How can a small protein grip a surface that is greasy in one place and charged in the next? That is the chemical problem at this site on a Myb family transcription factor from Brassicaceae, a member of a family known for binding DNA. Leucines and a phenylalanine offer oil to bury, while aspartates beside them want polar or positive partners, and a nearby loop adds a lysine and an asparagine. The binder is a nanobody, a single antibody domain that reaches its target mainly through three loops, CDR1 to CDR3.

None of what follows has been checked at the bench: structures, contacts and verdicts are all model predictions.

Both chains are numbered sequentially from their first residue.

Target: MRGRIVRSYTRSKVPHWRWTDDLNLLFIQVVELLGGERRATPKVILDFMDVKNLPISHVKSHLQMYRNKKKEESRKERRMMREMSRRQSQQYIQIYERYNWILVRR

Starting nanobody: QVQLQESGGGLVQAGGSLRLSCAASGSVSSDYPMTWYRQAPGKQREWVATMNSSGRTLYASSVEGRFTLSRDNAKNTVYLQMNSLKPEDTAVYYCNLPDWDDDYWGQGTQVTVSS

Predicted starting complex, target first:
């Protein structure tokens, strides 16, 4: 549990640690139920999260960060799938060459 | 300014039901939002369900169709009805009133589902 840490809110530029793990979990669930990061809007996200004192500007920034993260994950996933496909093809070629080698040597 | 108290946890066999309560006191509106989280030993805390101030509910996919939120405004209490319980539902359940500046948490109630 994020212990019962009572934090006095400060205006001094404390970055994204204000997005606790629990708030981020709520944010992600709301965004996905609204149809994903590309469909969800900051106002609708804020209305569903219904977190007291959460400024819409913070939701806007967090959504942009989430969108960027999803883009990067998508790029990594495509790269990984190309690598797996290439390895799979090479494995198949190795099996084929081993089998053909056995037949030829006989 | 707000105090939350969970109750209703306990030991139940798989397939059974429990109803958790989260009673709020202090400076709360009659339609306050409420979120339930749970944490099993050695695991990260997991979001379970949310009821917003308009009464709309959202559920984690792992509990959708089995858990139901409801509210009794006269008692300032939100309920989590848990049906078809599984051993995987074993955890300490926490209710939370989210607040960007200073959120409020209960102390937690243990739910144990035996196989």
């Amino acid at each position: 549990m994020r212990g019962r840490i009572v934090r006095s809110y400060t205006r001094s530029k404390v970055p994204h640690w204000r997005w606790t793990d629990d708030l981020n979990l709520l944010f992600i669930q709301v965004v996905e139920l609204l149809g994903g990061e590309r469909r969800a809007t900051p106002k609708v996200i804020l209305d569903f999260m219904d977190v007291k004192n959460l400024p819409i500007s913070h939701v806007k920034s967090h959504l942009q960060m989430y969108r960027n993260k999803k883009k990067e994950e998508s790029r990594k996933e495509r790269r990984m799938m190309r690598e797996m496909s290439r390895r799979q093809s090479q494995q198949y070629i190795q099996i084929y060459e081993r089998y053909n080698w056995i037949l030829v040597r006989r | 300014q707000v105090q939350l108290q969970e109750s209703g946890g306990g030991l139940v066999q798989a397939g059974g039901s429990l109803r958790l309560s989260c009673a709020a006191s202090g400076s709360v509106s009659s339609d306050y939002p409420m979120t339930w989280y749970r944490q099993a030993p050695g695991k990260q805390r997991e979001w379970v369900a949310t009821m917003n101030s308009s009464g709309r509910t959202l559920y984690a996919s792992s509990v959708e169709g089995r858990f139901t939120l409801s509210r009794d405004n006269a008692k300032n209490t939100v309920y989590l009805q848990m049906n078809s319980l599984k051993p995987e539902d074993t955890a300490v359940y926490y209710c939370n009133l989210p607040d960007w500046d200073d959120d409020y948490w209960g102390q937690g109630t243990q739910v144990t589902v035996s196989s």

In the starting model, CDR3 does much of the gripping. The binder's Trp100 lies against target residues Arg18, Trp19, Leu23, Asn53, Leu54, Pro55 and His58, and its backbone hydrogen-bonds with that of Lys52. Beside it, Pro98 covers Val51, and Asp99 meets Lys52 and Asn53. CDR2 faces Leu26, Leu33, Phe48 and Asp50. From the framework, Trp47 covers Leu25 and Gln29, while Tyr37, Arg45 and Trp105 gather around Asp22. This is the first incumbent, and each step below is judged against the incumbent of its moment.

Problem: Tyr104, late in CDR3, has no lasting contact with the target. What happens if Y104G strips away its whole side chain?

Solution: The mutation is predicted to be damaging, so the incumbent stays. The model gives no reliable pose from which to read new contacts. Since Tyr104 made none to lose, the cause may lie within the binder, where glycine would leave the loop more flexible.

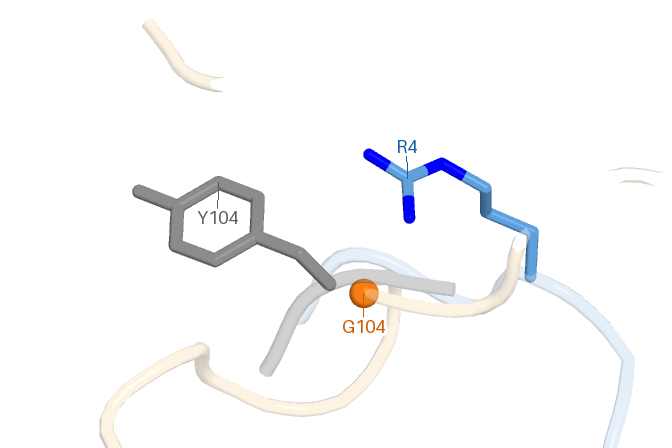
Y104G near target residue Arg4, with the old side chain in gray, the new one in orange and the target in blue, laid onto the earlier design's pose. Here and below, any dashes link polar atoms that lie close in one sampled model; the text follows the consensus of the predictions, so the two can differ.

Problem: Leu58 in CDR2 sits against the target's Leu33 and Phe48. Can L58W fill that greasy spot with a large aromatic ring?

Solution: L58W underperforms in silico, and the incumbent is kept. Its binding pose is too uncertain to supply contacts. Tryptophan is also hydrophobic, so size is the likelier difficulty: the space that holds leucine may not admit it.

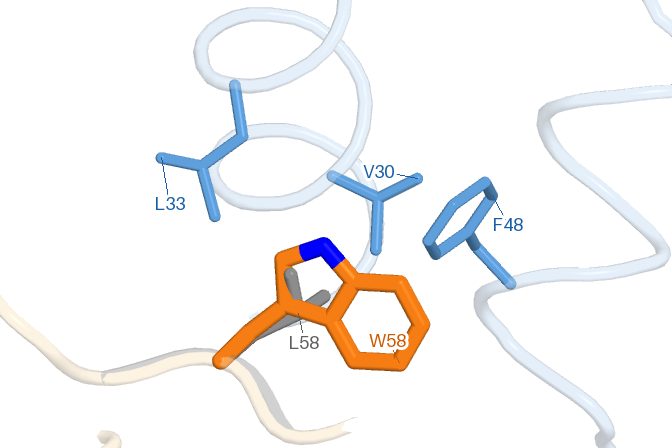
L58W beside target residues Val30, Leu33 and Phe48, laid onto the earlier design's pose.

Problem: Asn52 in CDR2 rests against Asp50 of the target. How does N52W, a bulky ring in place of a small polar side chain, fare there?

Solution: It is expected to hurt, and the design reverts to Asn52. No trustworthy placement emerges for Trp52. A plausible reason is that a large, mostly nonpolar group suits the neighborhood of a charged aspartate less well than a compact amide.

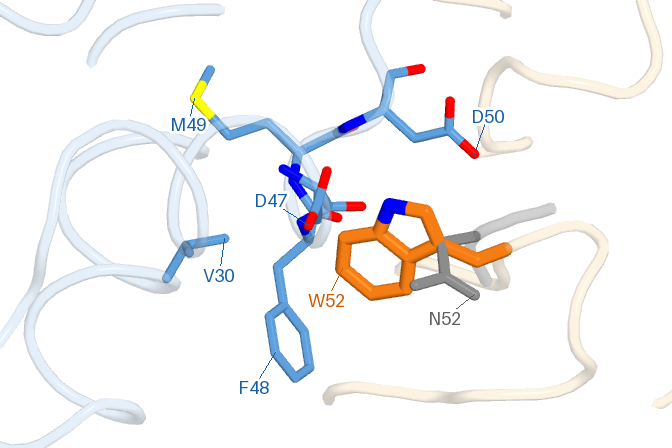
N52W near target residues Val30, Asp47, Phe48, Met49 and Asp50, laid onto the earlier design's pose.

Problem: Return to Tyr104, which has no stable partner on the target. Does Y104N, smaller but still polar, suit the position?

Solution: Y104N is expected to reduce affinity, so Tyr104 remains. Again the predicted pose can't be relied on. Both glycine and asparagine remove the aromatic ring, which may matter to the loop itself, but the contacts don't show how.

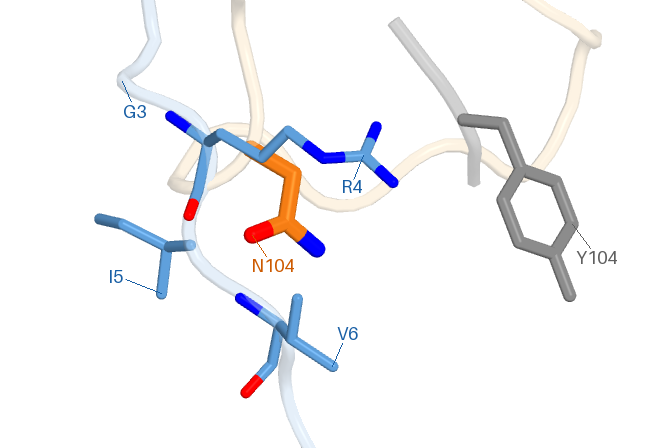
Y104N near target residues Gly3, Arg4, Ile5 and Val6, laid onto the earlier design's pose.

Problem: Arg56 in CDR2 lies along the target's Phe48. What does R56Q do, removing the positive charge but keeping a fairly long polar chain?

Solution: The mutation is predicted to be tolerated, with no real change, and the incumbent stands. Gln56 still covers Phe48. The charge therefore seems dispensable here, perhaps because the contact depends more on the length of the chain.

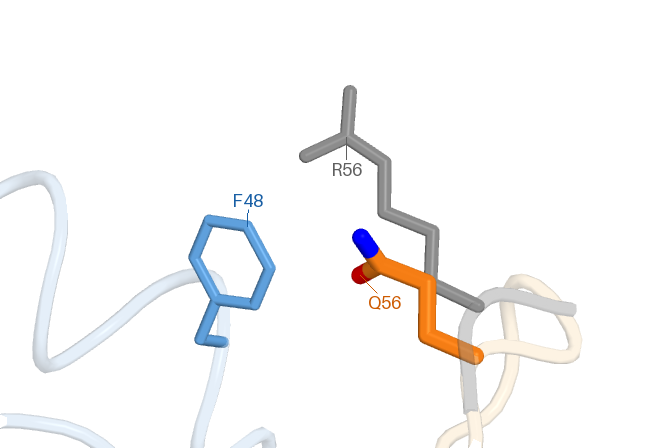
R56Q against target residue Phe48.

Problem: Two mutations now arrive together, S54W and L58M. Ser54 has no steady contact, while Leu58 covers Leu33 and Phe48. How does the pair perform?

Solution: The pair is predicted to be damaging, and neither change is adopted. With no dependable pose, the new contacts are unknown. Methionine's longer, more flexible chain may fill the Leu58 site less neatly, but the blame can't be divided between the two.

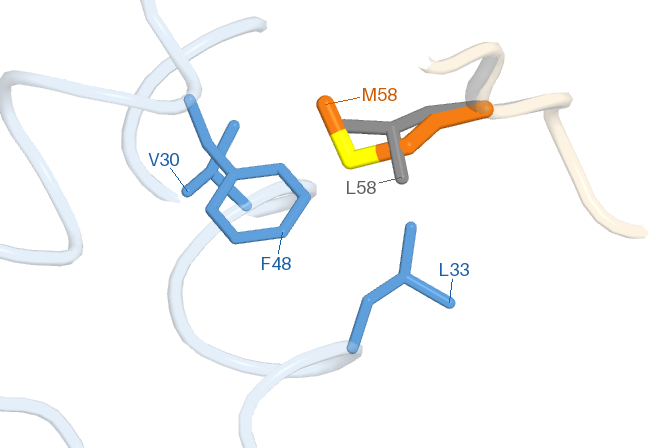
L58M beside target residues Val30, Leu33 and Phe48, laid onto the earlier design's pose.

Problem: Asp102 in CDR3 also lacks a settled partner on the target. Does D102M, trading a negative charge for a flexible hydrophobic chain, make a difference?

Solution: D102M looks neutral in silico, and the incumbent is retained. The binder's pose shifts, yet Met102 gains no steady contact either. A side chain that engages little before or after the exchange may simply have little influence.

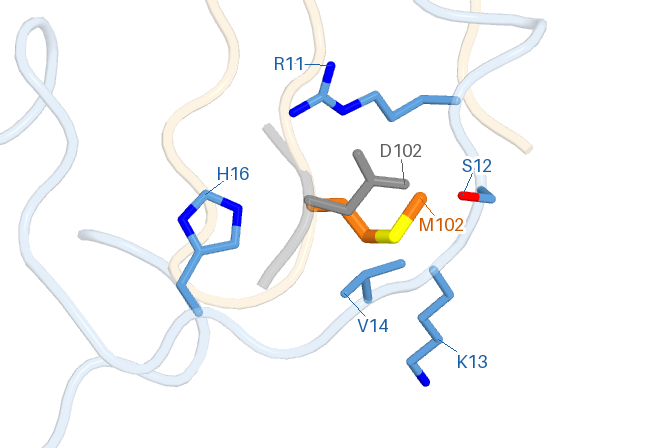
D102M near target residues Arg11, Ser12, Lys13, Val14 and His16, with the old binder laid onto the new pose.

Problem: S54W returns, this time with R56M. Ser54 touches nothing steadily, and Arg56 covers Phe48. Can two less polar side chains serve this edge of CDR2?

Solution: Together they underperform in silico, leaving the incumbent in place. The pose is not firm enough to reveal what either residue touches. Two exposed hydrophobic groups may be poorly accommodated, though the step can't say which one matters.

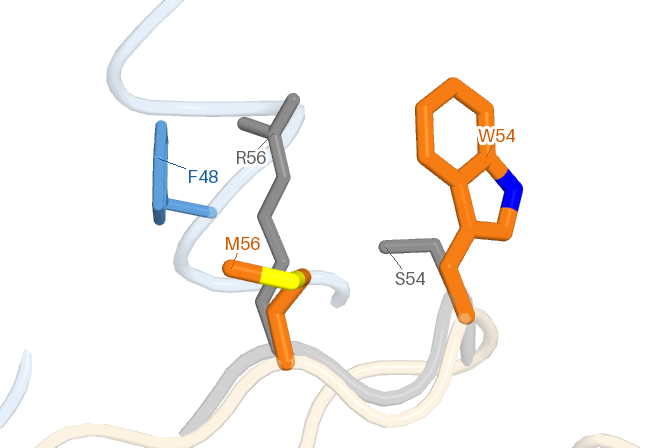
S54W and R56M near target residue Phe48, laid onto the earlier design's pose.

Problem: What if S54W is joined instead by D103S? Neither Ser54 in CDR2 nor Asp103 in CDR3 has a steady target contact.

Solution: This pair is predicted to be advantageous and becomes the new incumbent. Trp54 still finds no firm partner, Ser103 makes slight contact with Asp22 and Leu23, and the salt bridge from Arg45 to Asp22 is lost. Removing a negative charge near Asp22 may ease repulsion, but the pair's benefit can't be assigned to either mutation.

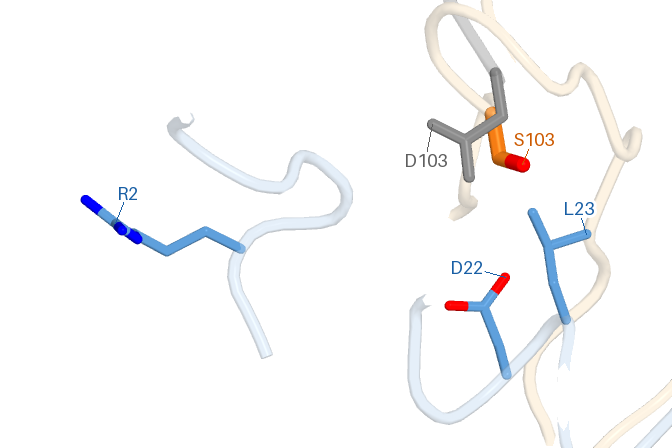
D103S near target residues Arg2, Asp22 and Leu23.

Problem: N96D and D99E come together in CDR3. Asn96 lightly meets Asp22, while Asp99 lies against Lys52 and hydrogen-bonds to Asn53. One mutation adds a charge; the other lengthens an acid. What follows?

Solution: The pair is predicted to be severely damaging and is dropped. No credible pose remains to describe. Asp96 would put a second negative charge near Asp22, a possible source of repulsion, but Glu99 could be equally responsible.

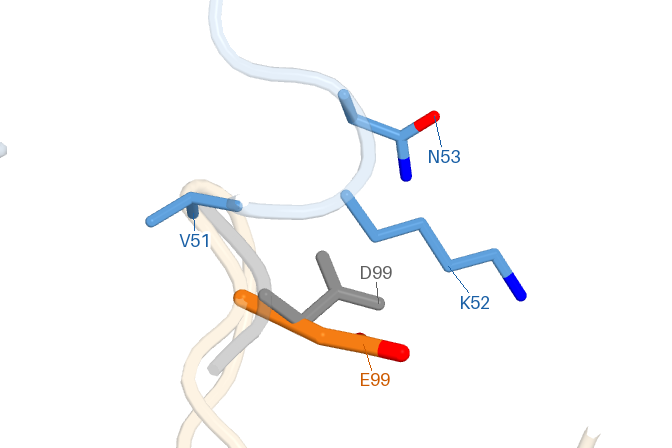
D99E near target residues Val51, Lys52 and Asn53.

Problem: N96L changes Asn96 alone, where it lightly meets Asp22. Can a hydrophobic side chain of similar size stand in?

Solution: It is expected to hurt badly, so Asn96 stays. The model can't place the variant with confidence. Here no charge is added, so repulsion isn't needed for failure at this position; losing polarity beside an aspartate is a possible reason.

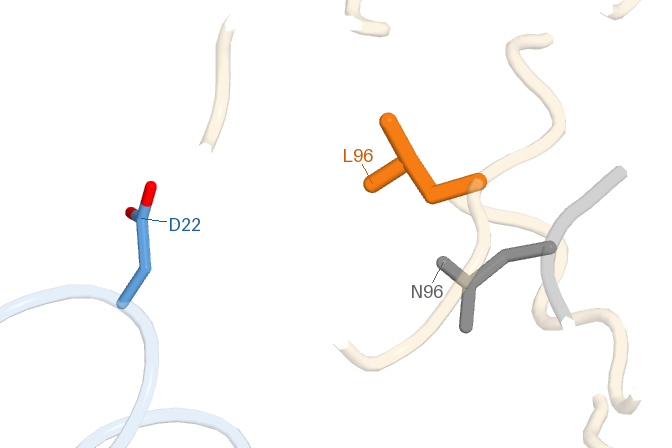
N96L near target residue Asp22.

Problem: P98I and W100D alter two CDR3 contacts at once. Pro98 covers Val51, and Trp100 reaches Trp19, Leu23, Asn53 and Leu54, among others. Can a branched hydrophobic chain and a small acid replace them?

Solution: The pair falls far behind in silico, and the incumbent holds. Its contacts can't be read reliably. Aspartate can't supply tryptophan's broad aromatic surface, a likely handicap, though the share due to Ile98 is unresolved.

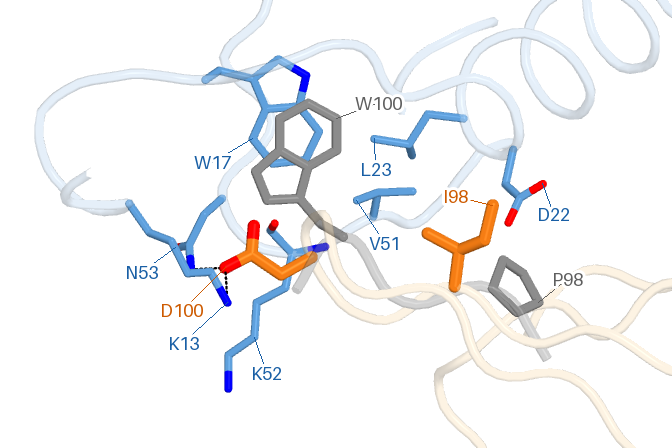
P98I and W100D near target residues Lys13, Trp17, Asp22, Leu23, Val51, Lys52 and Asn53.

Problem: N96Y and P98D are tried as a pair. Asn96 has its light contact with Asp22, and Pro98 its packing against Val51. Does the loop accept a large ring and a new charge?

Solution: The combination is expected to reduce affinity greatly, and neither mutation is kept. There is no convincing pose to inspect. A charged Asp98 suits hydrophobic Val51 poorly, which may contribute, as may the bulk of Tyr96.

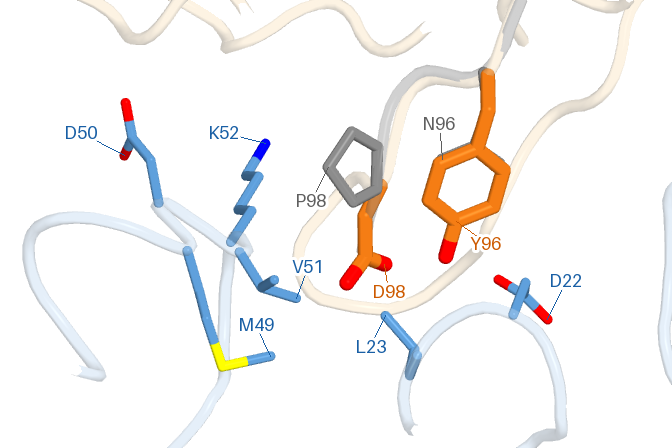
N96Y and P98D near target residues Asp22, Leu23, Met49, Asp50, Val51 and Lys52, laid onto the earlier design's pose.

Problem: D99S and W100I make two neighbors smaller. Asp99 engages Lys52 and Asn53; Trp100 fills the broad site around Leu23 and Leu54. Is a small polar group plus a modest hydrophobic one enough?

Solution: The pair is predicted to be strongly damaging, so both original residues remain. The new arrangement is unresolved. Serine lacks the charge that complements Lys52, and isoleucine lacks an aromatic face; either loss, or both, could explain the drop.

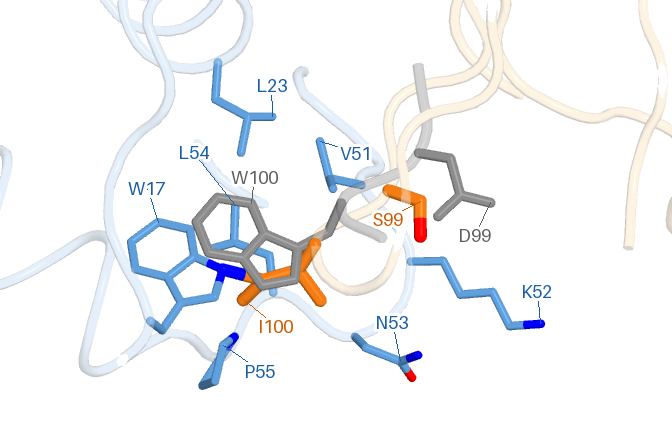
D99S and W100I near target residues Trp17, Leu23, Val51, Lys52, Asn53, Leu54 and Pro55.

Problem: P98Y tests Pro98 by itself, where it covers Val51. Can tyrosine provide a larger surface?

Solution: P98Y is far worse than the incumbent in silico and is rejected. No secure pose shows where Tyr98 would go. Proline is compact and unusually rigid, and the loop may depend on those traits, which tyrosine doesn't share.

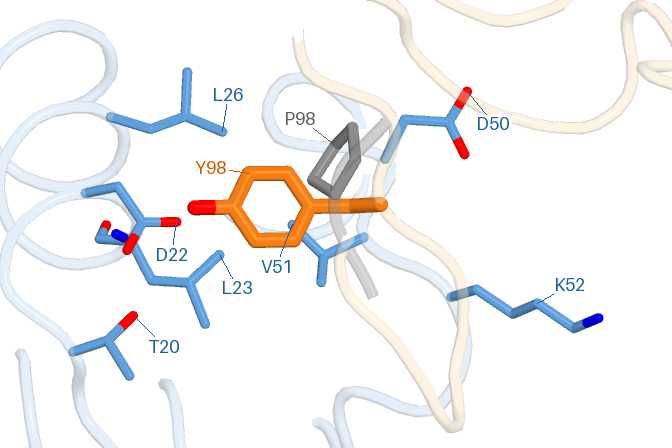
P98Y near target residues Thr20, Asp22, Leu23, Leu26, Asp50, Val51 and Lys52, laid onto the earlier design's pose.

Problem: D99I tests Asp99 alone, removing the acid that meets Lys52 and hydrogen-bonds to Asn53. Can a hydrophobic chain hold this place?

Solution: The mutation is expected to hurt severely, and Asp99 stays. The prediction offers no dependable new contacts. Isoleucine can neither complement the lysine's positive charge nor hydrogen-bond through its side chain, which probably explains much of the loss.

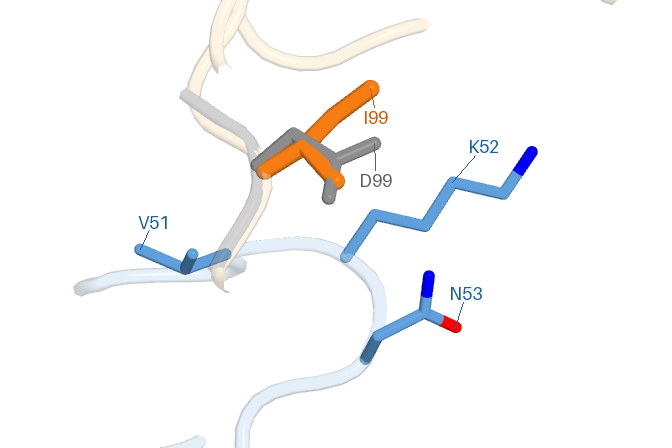
D99I near target residues Val51, Lys52 and Asn53.

Problem: Asp101 in CDR3 packs against Asn53 and hydrogen-bonds to it. What does D101N do, keeping the size but removing the charge?

Solution: D101N is expected to enhance affinity and becomes the new incumbent. Yet Asn101 makes only slight contact with Arg18 and Asn53, less than aspartate made. The listed contacts don't explain the gain.

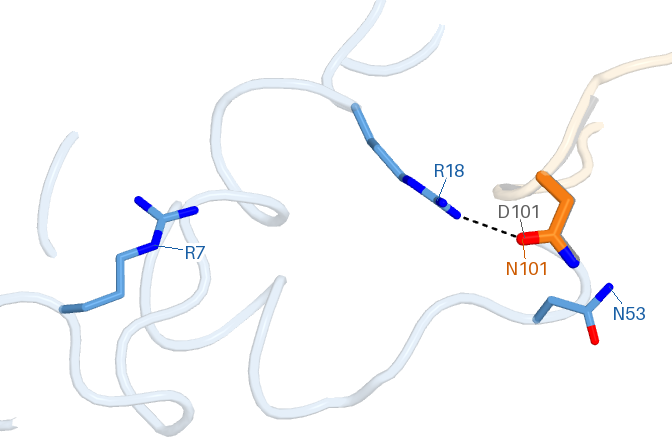
D101N near target residues Arg7, Arg18 and Asn53.

Problem: Ser53 in CDR2 hydrogen-bonds to Asp50 through both its backbone and its side chain. What happens when S53R replaces it with a long, positively charged residue?

Solution: S53R outperforms the incumbent in silico and takes its place. Arg53 keeps the backbone hydrogen bond, packs against Asp50 and adds a salt bridge to it. Nearby, Asn52 now hydrogen-bonds to the backbone of Asp47 and Trp54 settles against Asp47, while Trp100 loses Pro55. The pairing of opposite charges is the likeliest reason for the gain.

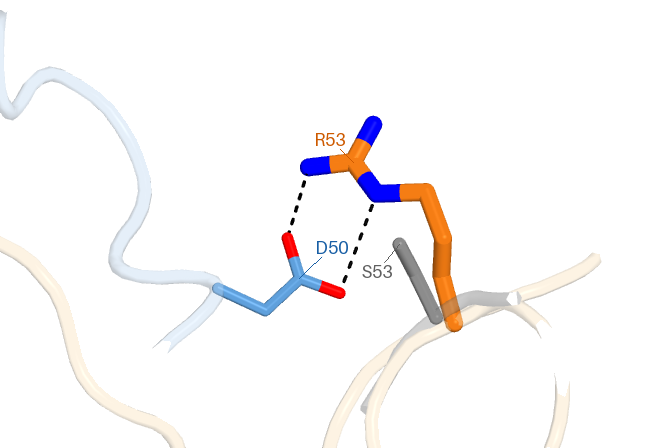
S53R near target residue Asp50, with the old binder laid onto the new pose.

Problem: Arg56 still lies against Phe48. Does R56K, which keeps the positive charge on a different long chain, change anything?

Solution: The mutation is predicted to be tolerated, about level with the incumbent, which is kept. Lys56 also covers Phe48. As with glutamine, a long polar chain appears sufficient to preserve this contact.

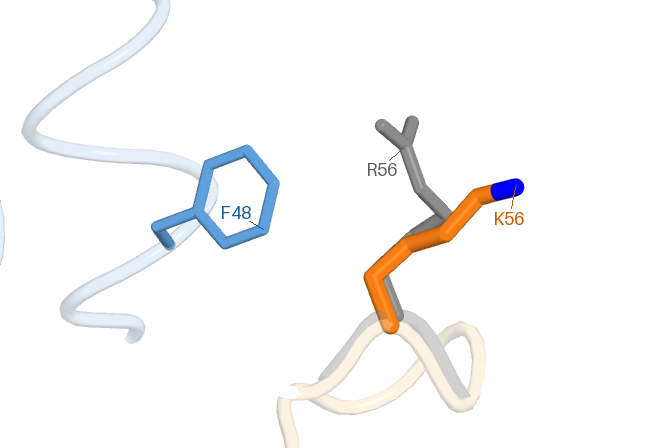
R56K against target residue Phe48.

The overall best is therefore the incumbent established by S53R, which also carries S54W, D103S and D101N. It is predicted to be far better than the starting design, with a confidently modelled interface, although whether it binds in reality is unknown.

Final nanobody: QVQLQESGGGLVQAGGSLRLSCAASGSVSSDYPMTWYRQAPGKQREWVATMNRWGRTLYASSVEGRFTLSRDNAKNTVYLQMNSLKPEDTAVYYCNLPDWNDSYWGQGTQVTVSS

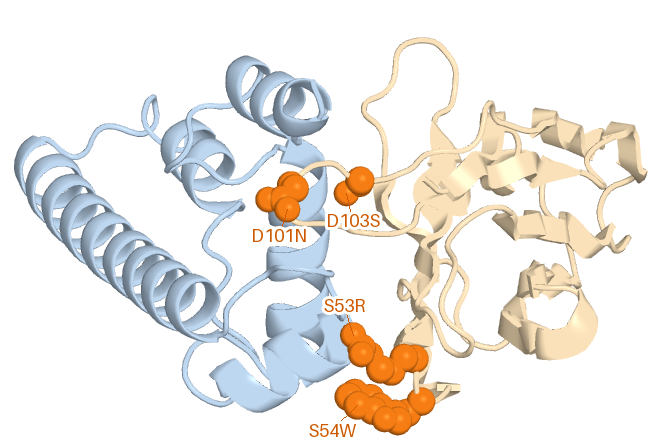
The whole final complex, with the target in pale blue, the binder in pale orange and the side chains that differ from the start shown as orange spheres.

What, then, does this target want from a binder? The predictions favor a CDR3 that keeps Pro98 against Val51, Asp99 beside Lys52 and Asn53, and a broad aromatic residue at 100 among Trp19, Leu23, Leu54 and His58. Single mutations support proline at 98 and the acid at 99; the case for Trp100 is less direct, because it changed only alongside a neighbor. Asn96 is also best left alone, since leucine by itself is strongly disfavored there.

In CDR2, the predictions favor a positive side chain at 53 to meet Asp50, a small polar one at 52, and leucine at 58 over the bulkier tryptophan. Position 56 accepts arginine, lysine or glutamine, all long and polar enough to cover Phe48; methionine was tried only with S54W, so its own effect is unknown. Trp54 depends on context, appearing in both losing and winning pairs. In the final model it rests on Asp47, and Arg45 again forms its salt bridge with Asp22.

Contacts are not the whole story. Tyr104 touches nothing steadily, yet both replacements are predicted to hurt, while D101N is predicted to help despite weaker contacts. The advice the predictions favor is to match charge with opposite charge, cover the greasy patches with side chains that fit, and avoid disturbing the core of CDR3.